Researcher: The target is the FAD assembly factor SdhE from Gammaproteobacteria: MMGSAETGRLRWRCRRGMRELDVVLVRYLERDWPTAPAAERAAFGELLERQDPEVNALVFGGLDPQDEALARVLECLRRPT

The starting antibody Fv, with VH and VL each numbered sequentially, is: VH: QVQLVQSGAEMKKPGASVKVSCKASGYNINSDLMHWVRQAPGQGLEWMGWIMARFDITNYAQKFQDWVTMTRDTSINTAYMELRLRSDDTAVYYCARLEQKFSGEYEDDWGQGTLVTVSS VL: DIQMTQSPSFLSASVGDRVTITCRASQGIGDELAWYQQKPGKAPKLLIYAAGRLQRGVPSRFGGSGSGTEFTLTISSLQPEDFATYYCQQQDLFTFTFGPGTKVEIK

This is the structural model for those sequences.
Amino acid sequence: MMGSAETGRLRWRCRRGMRELDVVLVRYLERDWPTAPAAERAAFGELLERQDPEVNALVFGGLDPQDEALARVLECLRRPT
Amino acid sequence: QVQLVQSGAEMKKPGASVKVSCKASGYNINSDLMHWVRQAPGQGLEWMGWIMARFDITNYAQKFQDWVTMTRDTSINTAYMELRLRSDDTAVYYCARLEQKFSGEYEDDWGQGTLVTVSS
Amino acid sequence: DIQMTQSPSFLSASVGDRVTITCRASQGIGDELAWYQQKPGKAPKLLIYAAGRLQRGVPSRFGGSGSGTEFTLTISSLQPEDFATYYCQQQDLFTFTFGPGTKVEIK
Repeated sequence: MMGSAETGRLRWRCRRGMRELDVVLVRYLERDWPTAPAAERAAFGELLERQDPEVNALVFGGLDPQDEALARVLECLRRPT
Repeated sequence: QVQLVQSGAEMKKPGASVKVSCKASGYNINSDLMHWVRQAPGQGLEWMGWIMARFDITNYAQKFQDWVTMTRDTSINTAYMELRLRSDDTAVYYCARLEQKFSGEYEDDWGQGTLVTVSS
Repeated sequence: DIQMTQSPSFLSASVGDRVTITCRASQGIGDELAWYQQKPGKAPKLLIYAAGRLQRGVPSRFGGSGSGTEFTLTISSLQPEDFATYYCQQQDLFTFTFGPGTKVEIK
């Protein structure tokens, strides 16, 4: 079970200041992250450490992921309701 | 020059559905959330929900969860709101782009509104 | 969903008056609060976002303040074009609830 401090830190890092980006990042943390494999949790955490232009390009297209775990995270971020 | 142009007024009976369109020009609807807001005659504004056109993600106000469906057709840059109508759903329905950008700018663009009249 | 209230529901004022409108949220929303102006037959127009940031093109007589659950809109010297209905709106990441509105009329 993830501690509230760790969840809070991740949630804070999801808020980049652009609504569409923030929505998909926070949705992943709430919907997908709790049951994600360790590799995908790590990839999501590393994604949040990157600069906003790179995160935006990875999430919305224009930059391809370099590893499979990140590719699966991005796929989950983009899933329709 | 951003514009949101909505479909024309509708007259409906309770139990029917209405589908209001919102065609955007001056930007691509994939870049921002599209909100739907309604206002009954003489009443306040009521937020209904939004659609993120890029990924077909929706979020509805709790009141509308079982009654509204928001969709889009990205090939014609158009968003849609479909509502299963009840007798008290007479209102003007607006689409709106309400989005703060990375630059710090806030986009505040509204459609002209679509009057939907529900009469027995 | 977050509930929003406004006070007063209605006020009557003269040109040149200072007008203050209050908005309250049912739970803390930080500074995620906007103010809109609406005139009859027109779509709403954004005045203030992030509780106190003035939208481009909005006159400086409009000001916003507050955080948490209580927010105010102030018009420092009411002008003829300011007679309208004013709505607050919480702008949580996912939901965008409007207050019930405050109608400002000429005395």

Modeller: All structures and binding effects here are predicted, not measured.

Researcher: VH D56, in CDR-H2, only grazes target P80 and T81. Does VH D56Q raise binding?

Modeller: It doesn't; predicted binding is about flat. Glutamine brushes only P80, while VH E99 loses a hydrogen bond to the target R19 backbone and VH F102 leaves target N56. The position seems too peripheral to matter much, and the starting design stays.

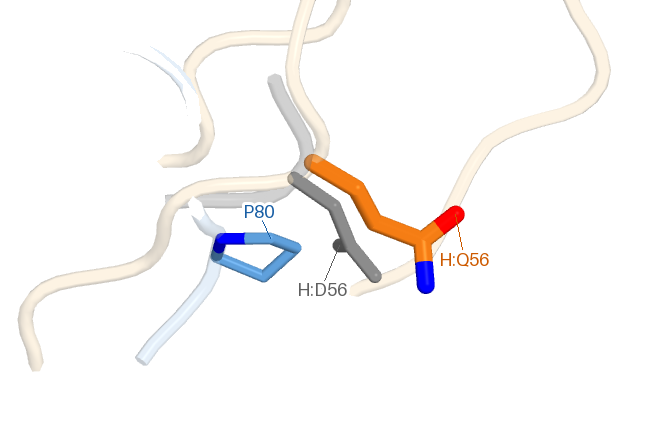
VH D56Q beside target P80, with the old side chain gray, the new one orange and target residues blue. In every panel, a dashed line is a polar contact in that particular model; the text follows the consensus of the predictions, so the two can differ.

Researcher: VL L93, in CDR-L3, lies against target R15, D22, V23 and V26, and its backbone hydrogen-bonds to R19. How would you describe the impact of VL L93H?

Modeller: Strongly negative, the prediction says. Histidine just skims R15, and several hydrogen bonds to target R19 and E20 disappear, although VL Q91 gains one to R19. A flat, polar ring probably cannot replace leucine's fit against the two valines.

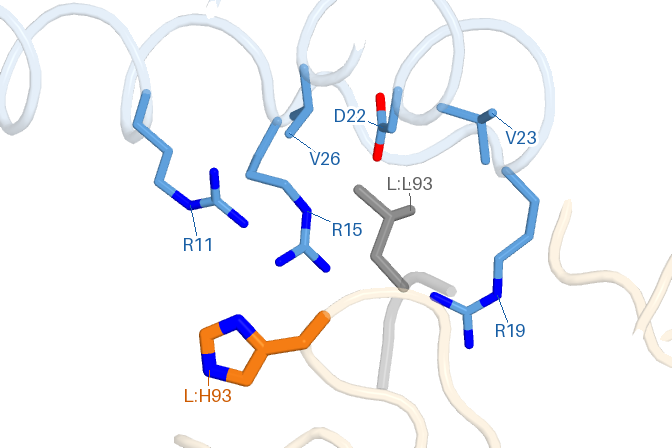
VL L93H with target R15, R19, D22, V23 and V26.

Researcher: VH S31, in CDR-H1, lightly touches target M18 and E20. With VH S31I plus VL L93Q, replacing that same leucine, is binding tightened or loosened?

Modeller: Greatly loosened, as modelled. Isoleucine only grazes E20, and glutamine keeps just a trace of contact with target R15. The losses resemble those with histidine, so I suspect the missing leucine, though the two changes aren't separated.

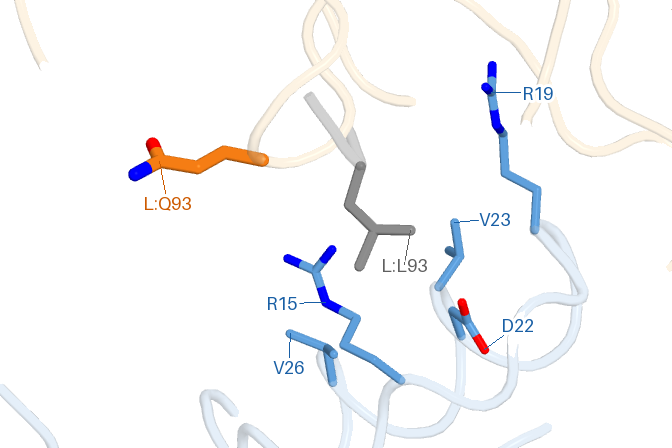
VL L93Q with target R15, R19, D22, V23 and V26.

Researcher: VH D32, in CDR-H1, hydrogen-bonds through its backbone to target E20. Determine whether binding rises after VH D32N.

Modeller: Yes, predicted binding rises, making this the best design so far. The backbone bond stays and VH E99 loses its bond to target R19, so no added contact explains the gain. Removing a negative charge near E20 may ease repulsion.

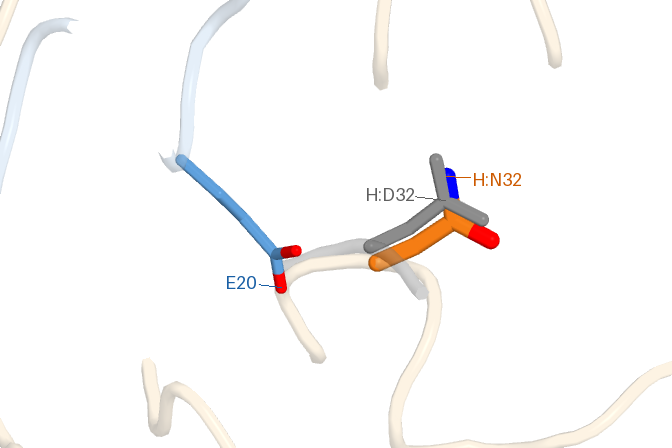
VH D32N beside target E20.

Researcher: In that design's CDR-H2, VH F55 rests on target V24, V59, F60 and R78, and VH I57 on target R27. Predict the outcome of VH F55E/I57Y with VL L93D, at the leucine against target V23 and V26.

Modeller: Complex formation is predicted to be strongly disfavoured. Glutamate forms a salt bridge with target R27 and tyrosine meets target V23, R27 and P80, but aspartate holds no steady contact. Trading two hydrophobic anchors for acids likely costs more than the new contacts return.

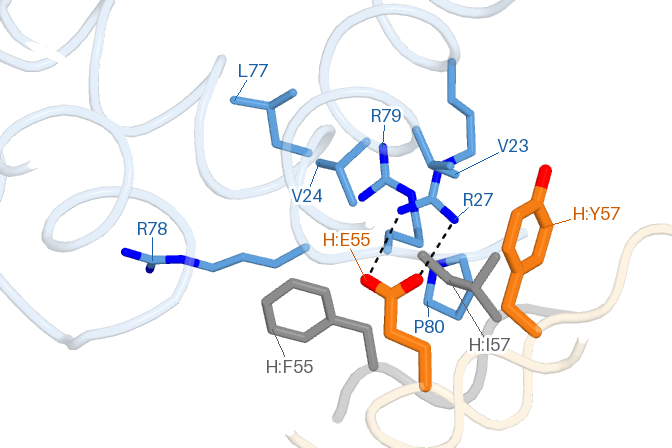
VH F55E/I57Y with target V23, V24, R27, R78 and P80.

Researcher: VH L33 contacts target R19 and E20, with a backbone hydrogen bond to E20, and VH M52 covers target E20, V23 and V24. Would VH L33Y/M52H make the binder better?

Modeller: Probably not; it is predicted to be far worse. No reliable bound arrangement emerges, so I can't describe new contacts. Two rigid rings may crowd a region that accommodated more flexible side chains.

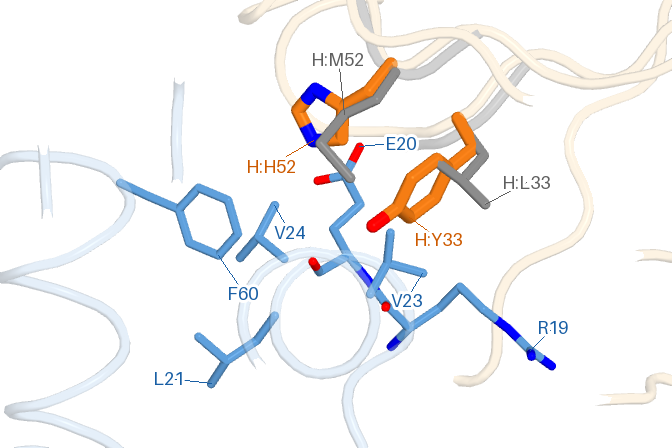
VH L33Y/M52H laid onto the earlier design's pose, with target R19, E20, V23 and V24.

Researcher: VH R54, in CDR-H2, leans on target F60 and hydrogen-bonds to its backbone. VH K101, in CDR-H3, has no stable contact. Does VH R54I/K101R raise binding?

Modeller: It does in the prediction, and both changes are carried forward. Isoleucine keeps the F60 packing without the hydrogen bond, and the new arginine makes no steady contact. VH E99 gains a salt bridge to target R19, while VH N32 loses its backbone bond to target E20. A nonpolar neighbour may suit F60, but neither change can be credited alone.

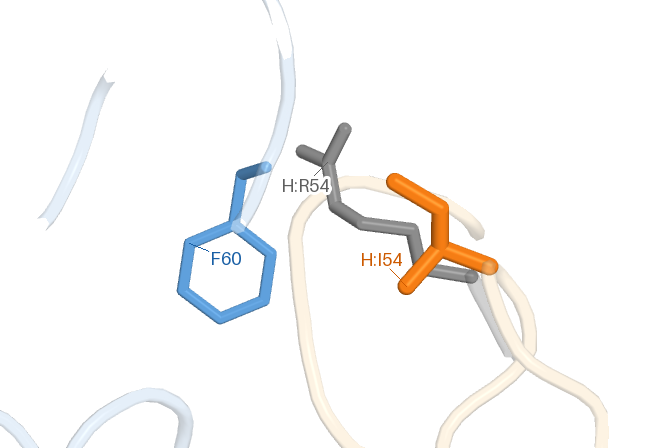
VH R54I beside target F60.

Researcher: VH E99 now pairs with target R19, while VL Q55, in CDR-L2, has no lasting contact. What is the impact of VH E99Q with VL Q55H?

Modeller: Negligible, as computed, so neither is kept. Histidine also finds no partner. Glutamine hydrogen-bonds to R19, and VH Q100 adds a backbone bond to it, which together may offset the lost salt bridge.

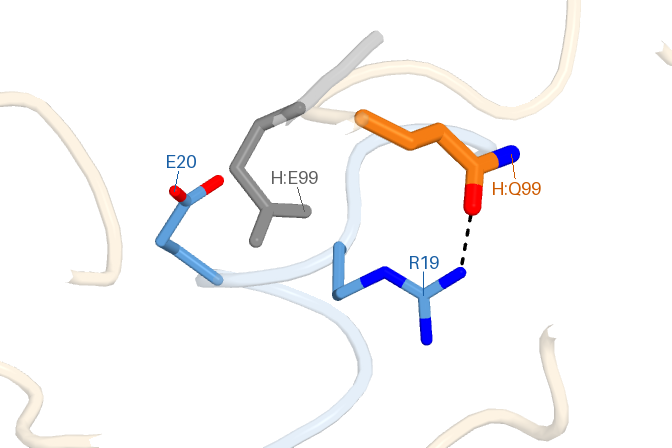
VH E99Q with target R19 and E20.

Researcher: VH L33 sits on target R19 and E20, VH F55 on the patch around target F60, and VH I57 on target R27. Does VH L33V/F55W/I57V tighten or loosen binding?

Modeller: It loosens predicted binding greatly. Tryptophan reaches the same residues as phenylalanine, but VH V33 no longer packs against R19 and VH V57 hardly reaches R27. The shorter side chains may leave gaps, though tryptophan's bulk could also contribute.

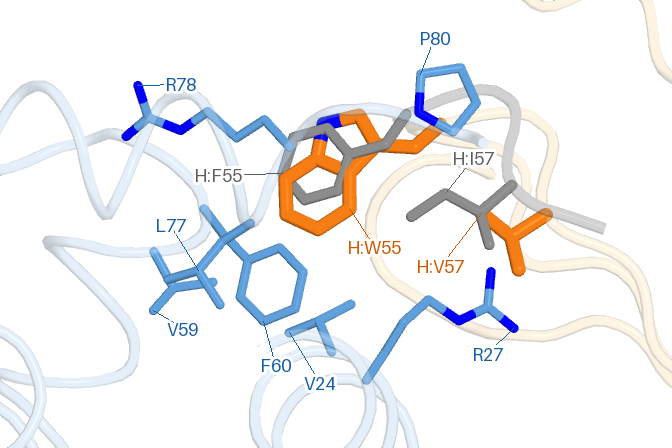
VH F55W/I57V with target V24, R27, V59, F60 and R78.

Researcher: VH Y106, in CDR-H3, makes no consistent target contact. Does binding rise after VH Y106T?

Modeller: No, it is expected to stay about level, and the change isn't kept. Threonine makes no steady contact either. VL Q91 loses a backbone bond to target R19, apparently at little cost.

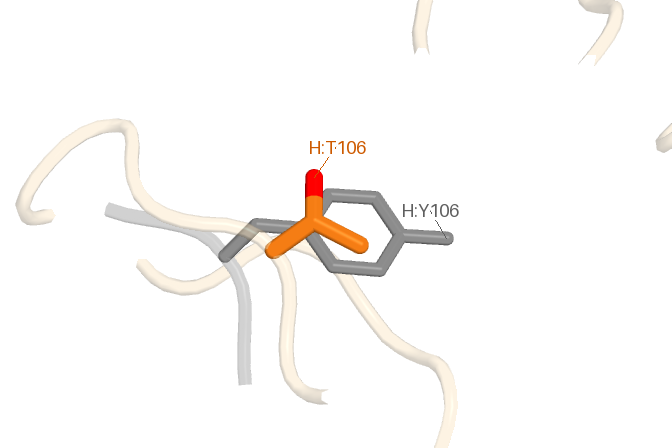
VH Y106T, with no target residue close enough to be drawn.

Researcher: VH I54 touches target F60, while VL L93 and F94 share target V23 and V26. Predict what VH I54W with VL L93T/F94L does to complex formation.

Modeller: It is predicted to be heavily disfavoured. The antibody can't be placed with confidence, so contacts offer no explanation. Losing VL L93 is a plausible cause, given its earlier replacements, but the other changes may share the blame.

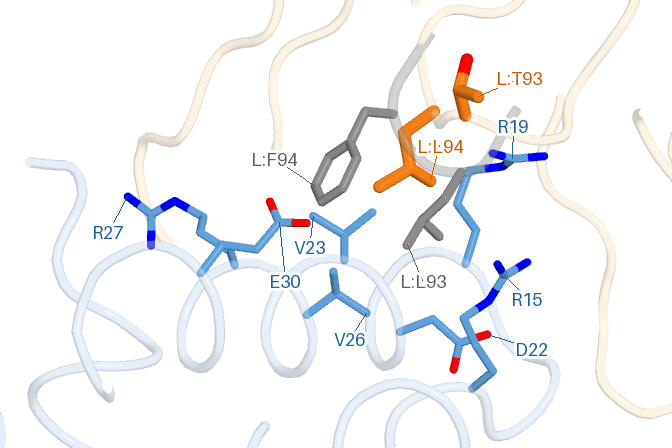
VL L93T/F94L laid onto the earlier design's pose, with target R15, D22, V23, V26 and R27.

Researcher: Would VL F94Q alone, replacing the ring on target V23 and V26, make the binder better?

Modeller: Probably not; the modelled binding looks far worse. Glutamine hydrogen-bonds to the V23 backbone and lies against target R27, but gives up the valine packing. VH M52 also leaves V23, and VH E99 loses its salt bridge. A hydrogen bond seems a poor exchange for covering that nonpolar surface.

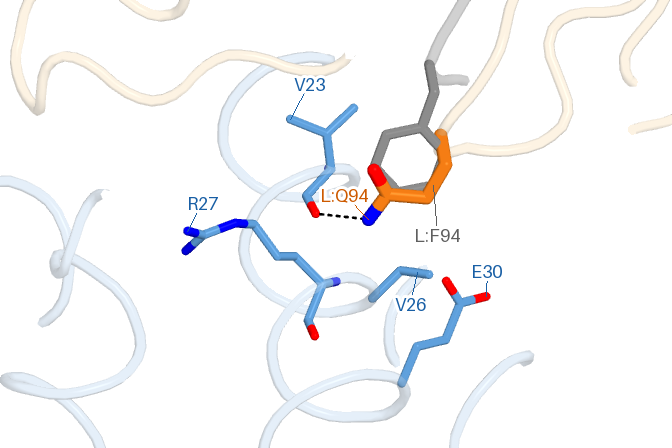
VL F94Q with target V23, V26, R27 and E30.

Researcher: VL L93 still spans target R15, D22, V23 and V26. With VL L93A, is binding tightened or loosened?

Modeller: Sharply loosened, by the prediction. Alanine merely brushes R15, and the backbone bonds from VL positions 92 and 93 to target R19 are gone. Since alanine is nonpolar too, the site apparently needs leucine's size and shape as well as its hydrophobicity.

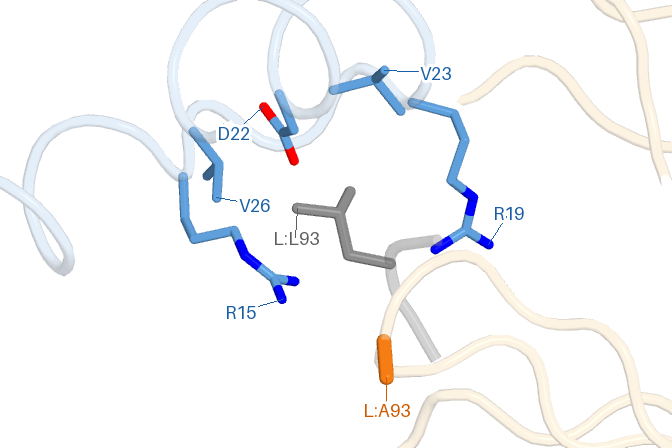
VL L93A with target R15, R19, D22, V23 and V26.

Researcher: VH I57 rests on target R27, and VL E32, in CDR-L1, forms a salt bridge with target R15. Determine whether binding rises after VH I57Y with VL E32R.

Modeller: No, predicted binding falls steeply. Tyrosine adds contact with target V23 and V24, but arginine puts a positive charge beside R15, and the bridge from VH E99 to target R19 goes. Turning attraction into repulsion is the likelier cause, although tyrosine's effect isn't isolated.

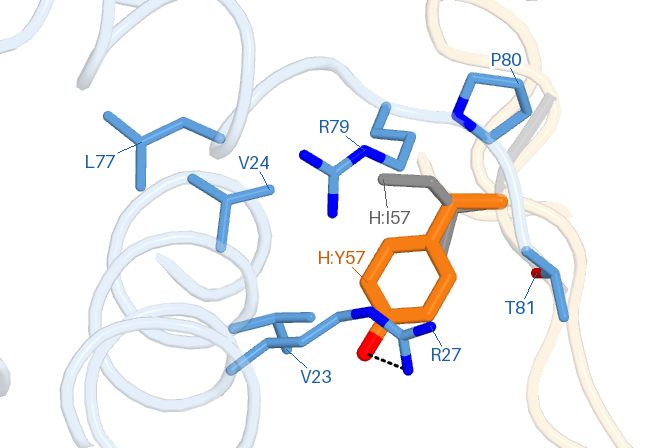
VH I57Y with target V23, V24, R27 and P80.

Researcher: VH M52 covers target E20, V23 and V24, while VH L98 and Q100, in CDR-H3, have no steady contacts. Predict the outcome of VH M52L/L98D/Q100K.

Modeller: Complex formation is predicted to be favoured, and this becomes the best design so far. VH L52 keeps only E20. VH D98 packs against target R19 and forms a salt bridge with it, as VH E99 loses its own. VH K100 also lies along R19, bonding backbone to backbone despite their like charges. VH N32 gains a hydrogen bond to E20, and VH F102 trades target G17 for R16 and L21. Enclosing R19 more fully may explain the gain, but the three changes come together.

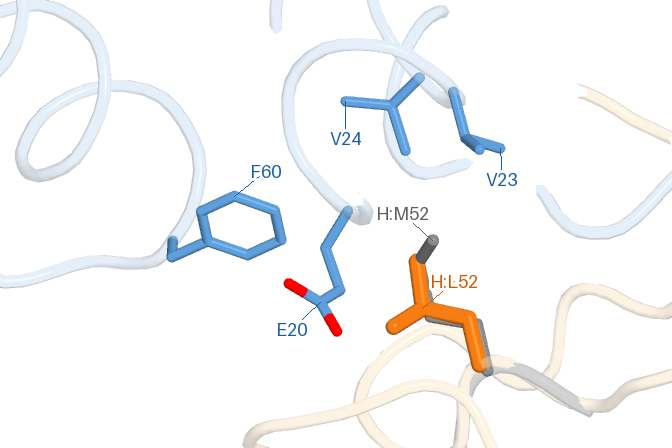
VH M52L with target E20, V23, V24 and F60.

Researcher: Would VH D98Y, replacing that new partner of target R19, improve the binder?

Modeller: Probably not; it is predicted to be worse. Tyrosine scarcely reaches R19, the salt bridge is gone, and VH K100 stops packing there. This suggests the aspartate matters, perhaps also by balancing the two nearby positive charges.

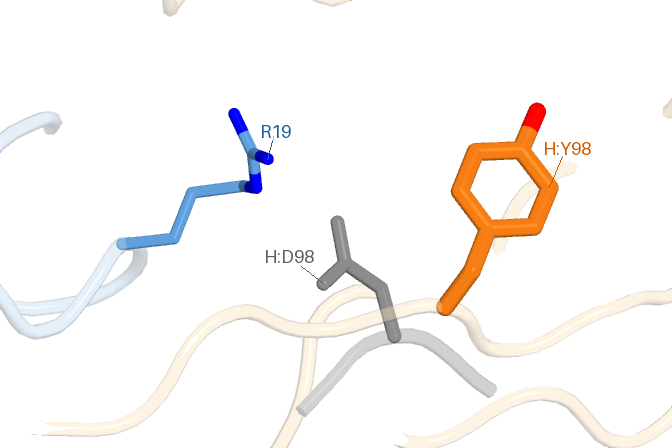
VH D98Y beside target R19.

Researcher: VH S31 grazes target E20, VH W50 in CDR-H2 presses on target V23, and the VL Q91 backbone in CDR-L3 bonds to target R19. Does VH S31H/W50E with VL Q91E raise binding?

Modeller: It doesn't; it lowers predicted binding greatly. Each new residue makes only glancing contact, and VH K100 loses its packing and backbone bond with R19. Replacing a large ring with a charge beside V23 is probably costly, though its share is uncertain.

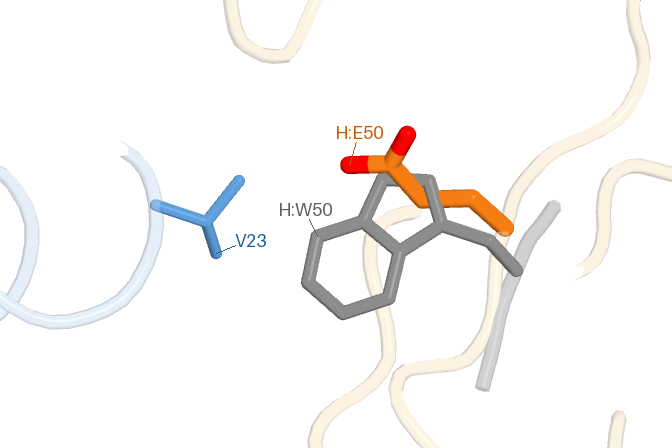
VH W50E beside target V23.

Researcher: VH L33 contacts target R19 and E20, VH I54 target F60, and VH I57 target R27. How would you describe the impact of VH L33I/I54K/I57S?

Modeller: Negative, as computed. VH I33 and K54 keep their predecessors' contacts, serine swaps packing for a hydrogen bond to R27, and VH N32 loses its bond to E20. Reduced hydrophobic contact may be responsible, but I can't single out one change.

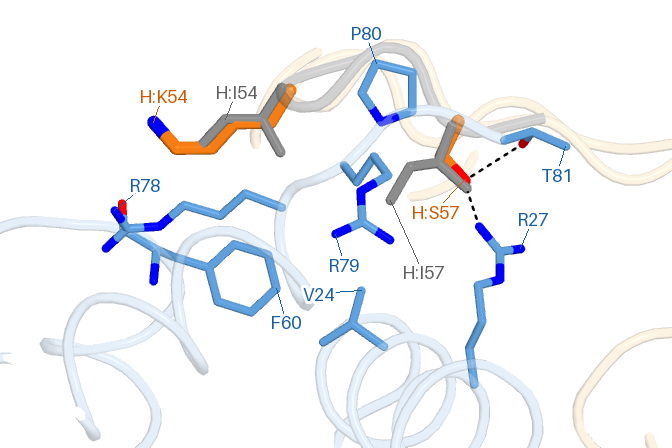
VH I54K/I57S with target V24, R27, F60 and R78.

Researcher: Which design is best overall?

Modeller: The one carrying VH D32N/M52L/R54I/L98D/Q100K/K101R, with VL unchanged. It is predicted to bind far better than the start, with a confidently modelled interface. Its sequence is: VH: QVQLVQSGAEMKKPGASVKVSCKASGYNINSNLMHWVRQAPGQGLEWMGWILAIFDITNYAQKFQDWVTMTRDTSINTAYMELRLRSDDTAVYYCARDEKRFSGEYEDDWGQGTLVTVSS VL: DIQMTQSPSFLSASVGDRVTITCRASQGIGDELAWYQQKPGKAPKLLIYAAGRLQRGVPSRFGGSGSGTEFTLTISSLQPEDFATYYCQQQDLFTFTFGPGTKVEIK

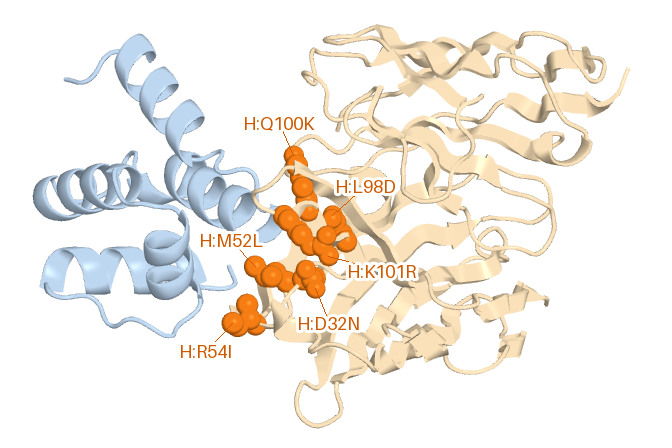
The whole final complex, with the target pale blue, the binder pale orange and side chains that differ from the start as orange spheres.

Researcher: What does this target want from a binder?

Modeller: The predictions favour hydrophobic cover over the target's helical V23 and V26. The clearest evidence is for leucine at VL 93 and phenylalanine at VL 94, where single changes are very costly. Tryptophan at VH 50 appears to support them.

They also favour surrounding target R19, with aspartate at VH 98, packing from VH L33, VH K100 and VL F96, and backbone hydrogen bonds. Charges should suit their neighbours: neutral asparagine at VH 32 near target E20, and probably an acid at VL 32 facing target R15. Hydrophobic VH I54 and F55 around target F60, and VH I57 against target R27, look useful too, though that evidence comes only from combined changes.

The predictions argue against shrinking VL L93, making the hydrophobic anchors polar, or placing a positive charge opposite target R15. In these designs, a new hydrogen bond or salt bridge does not make up for losing VL L93 or F94.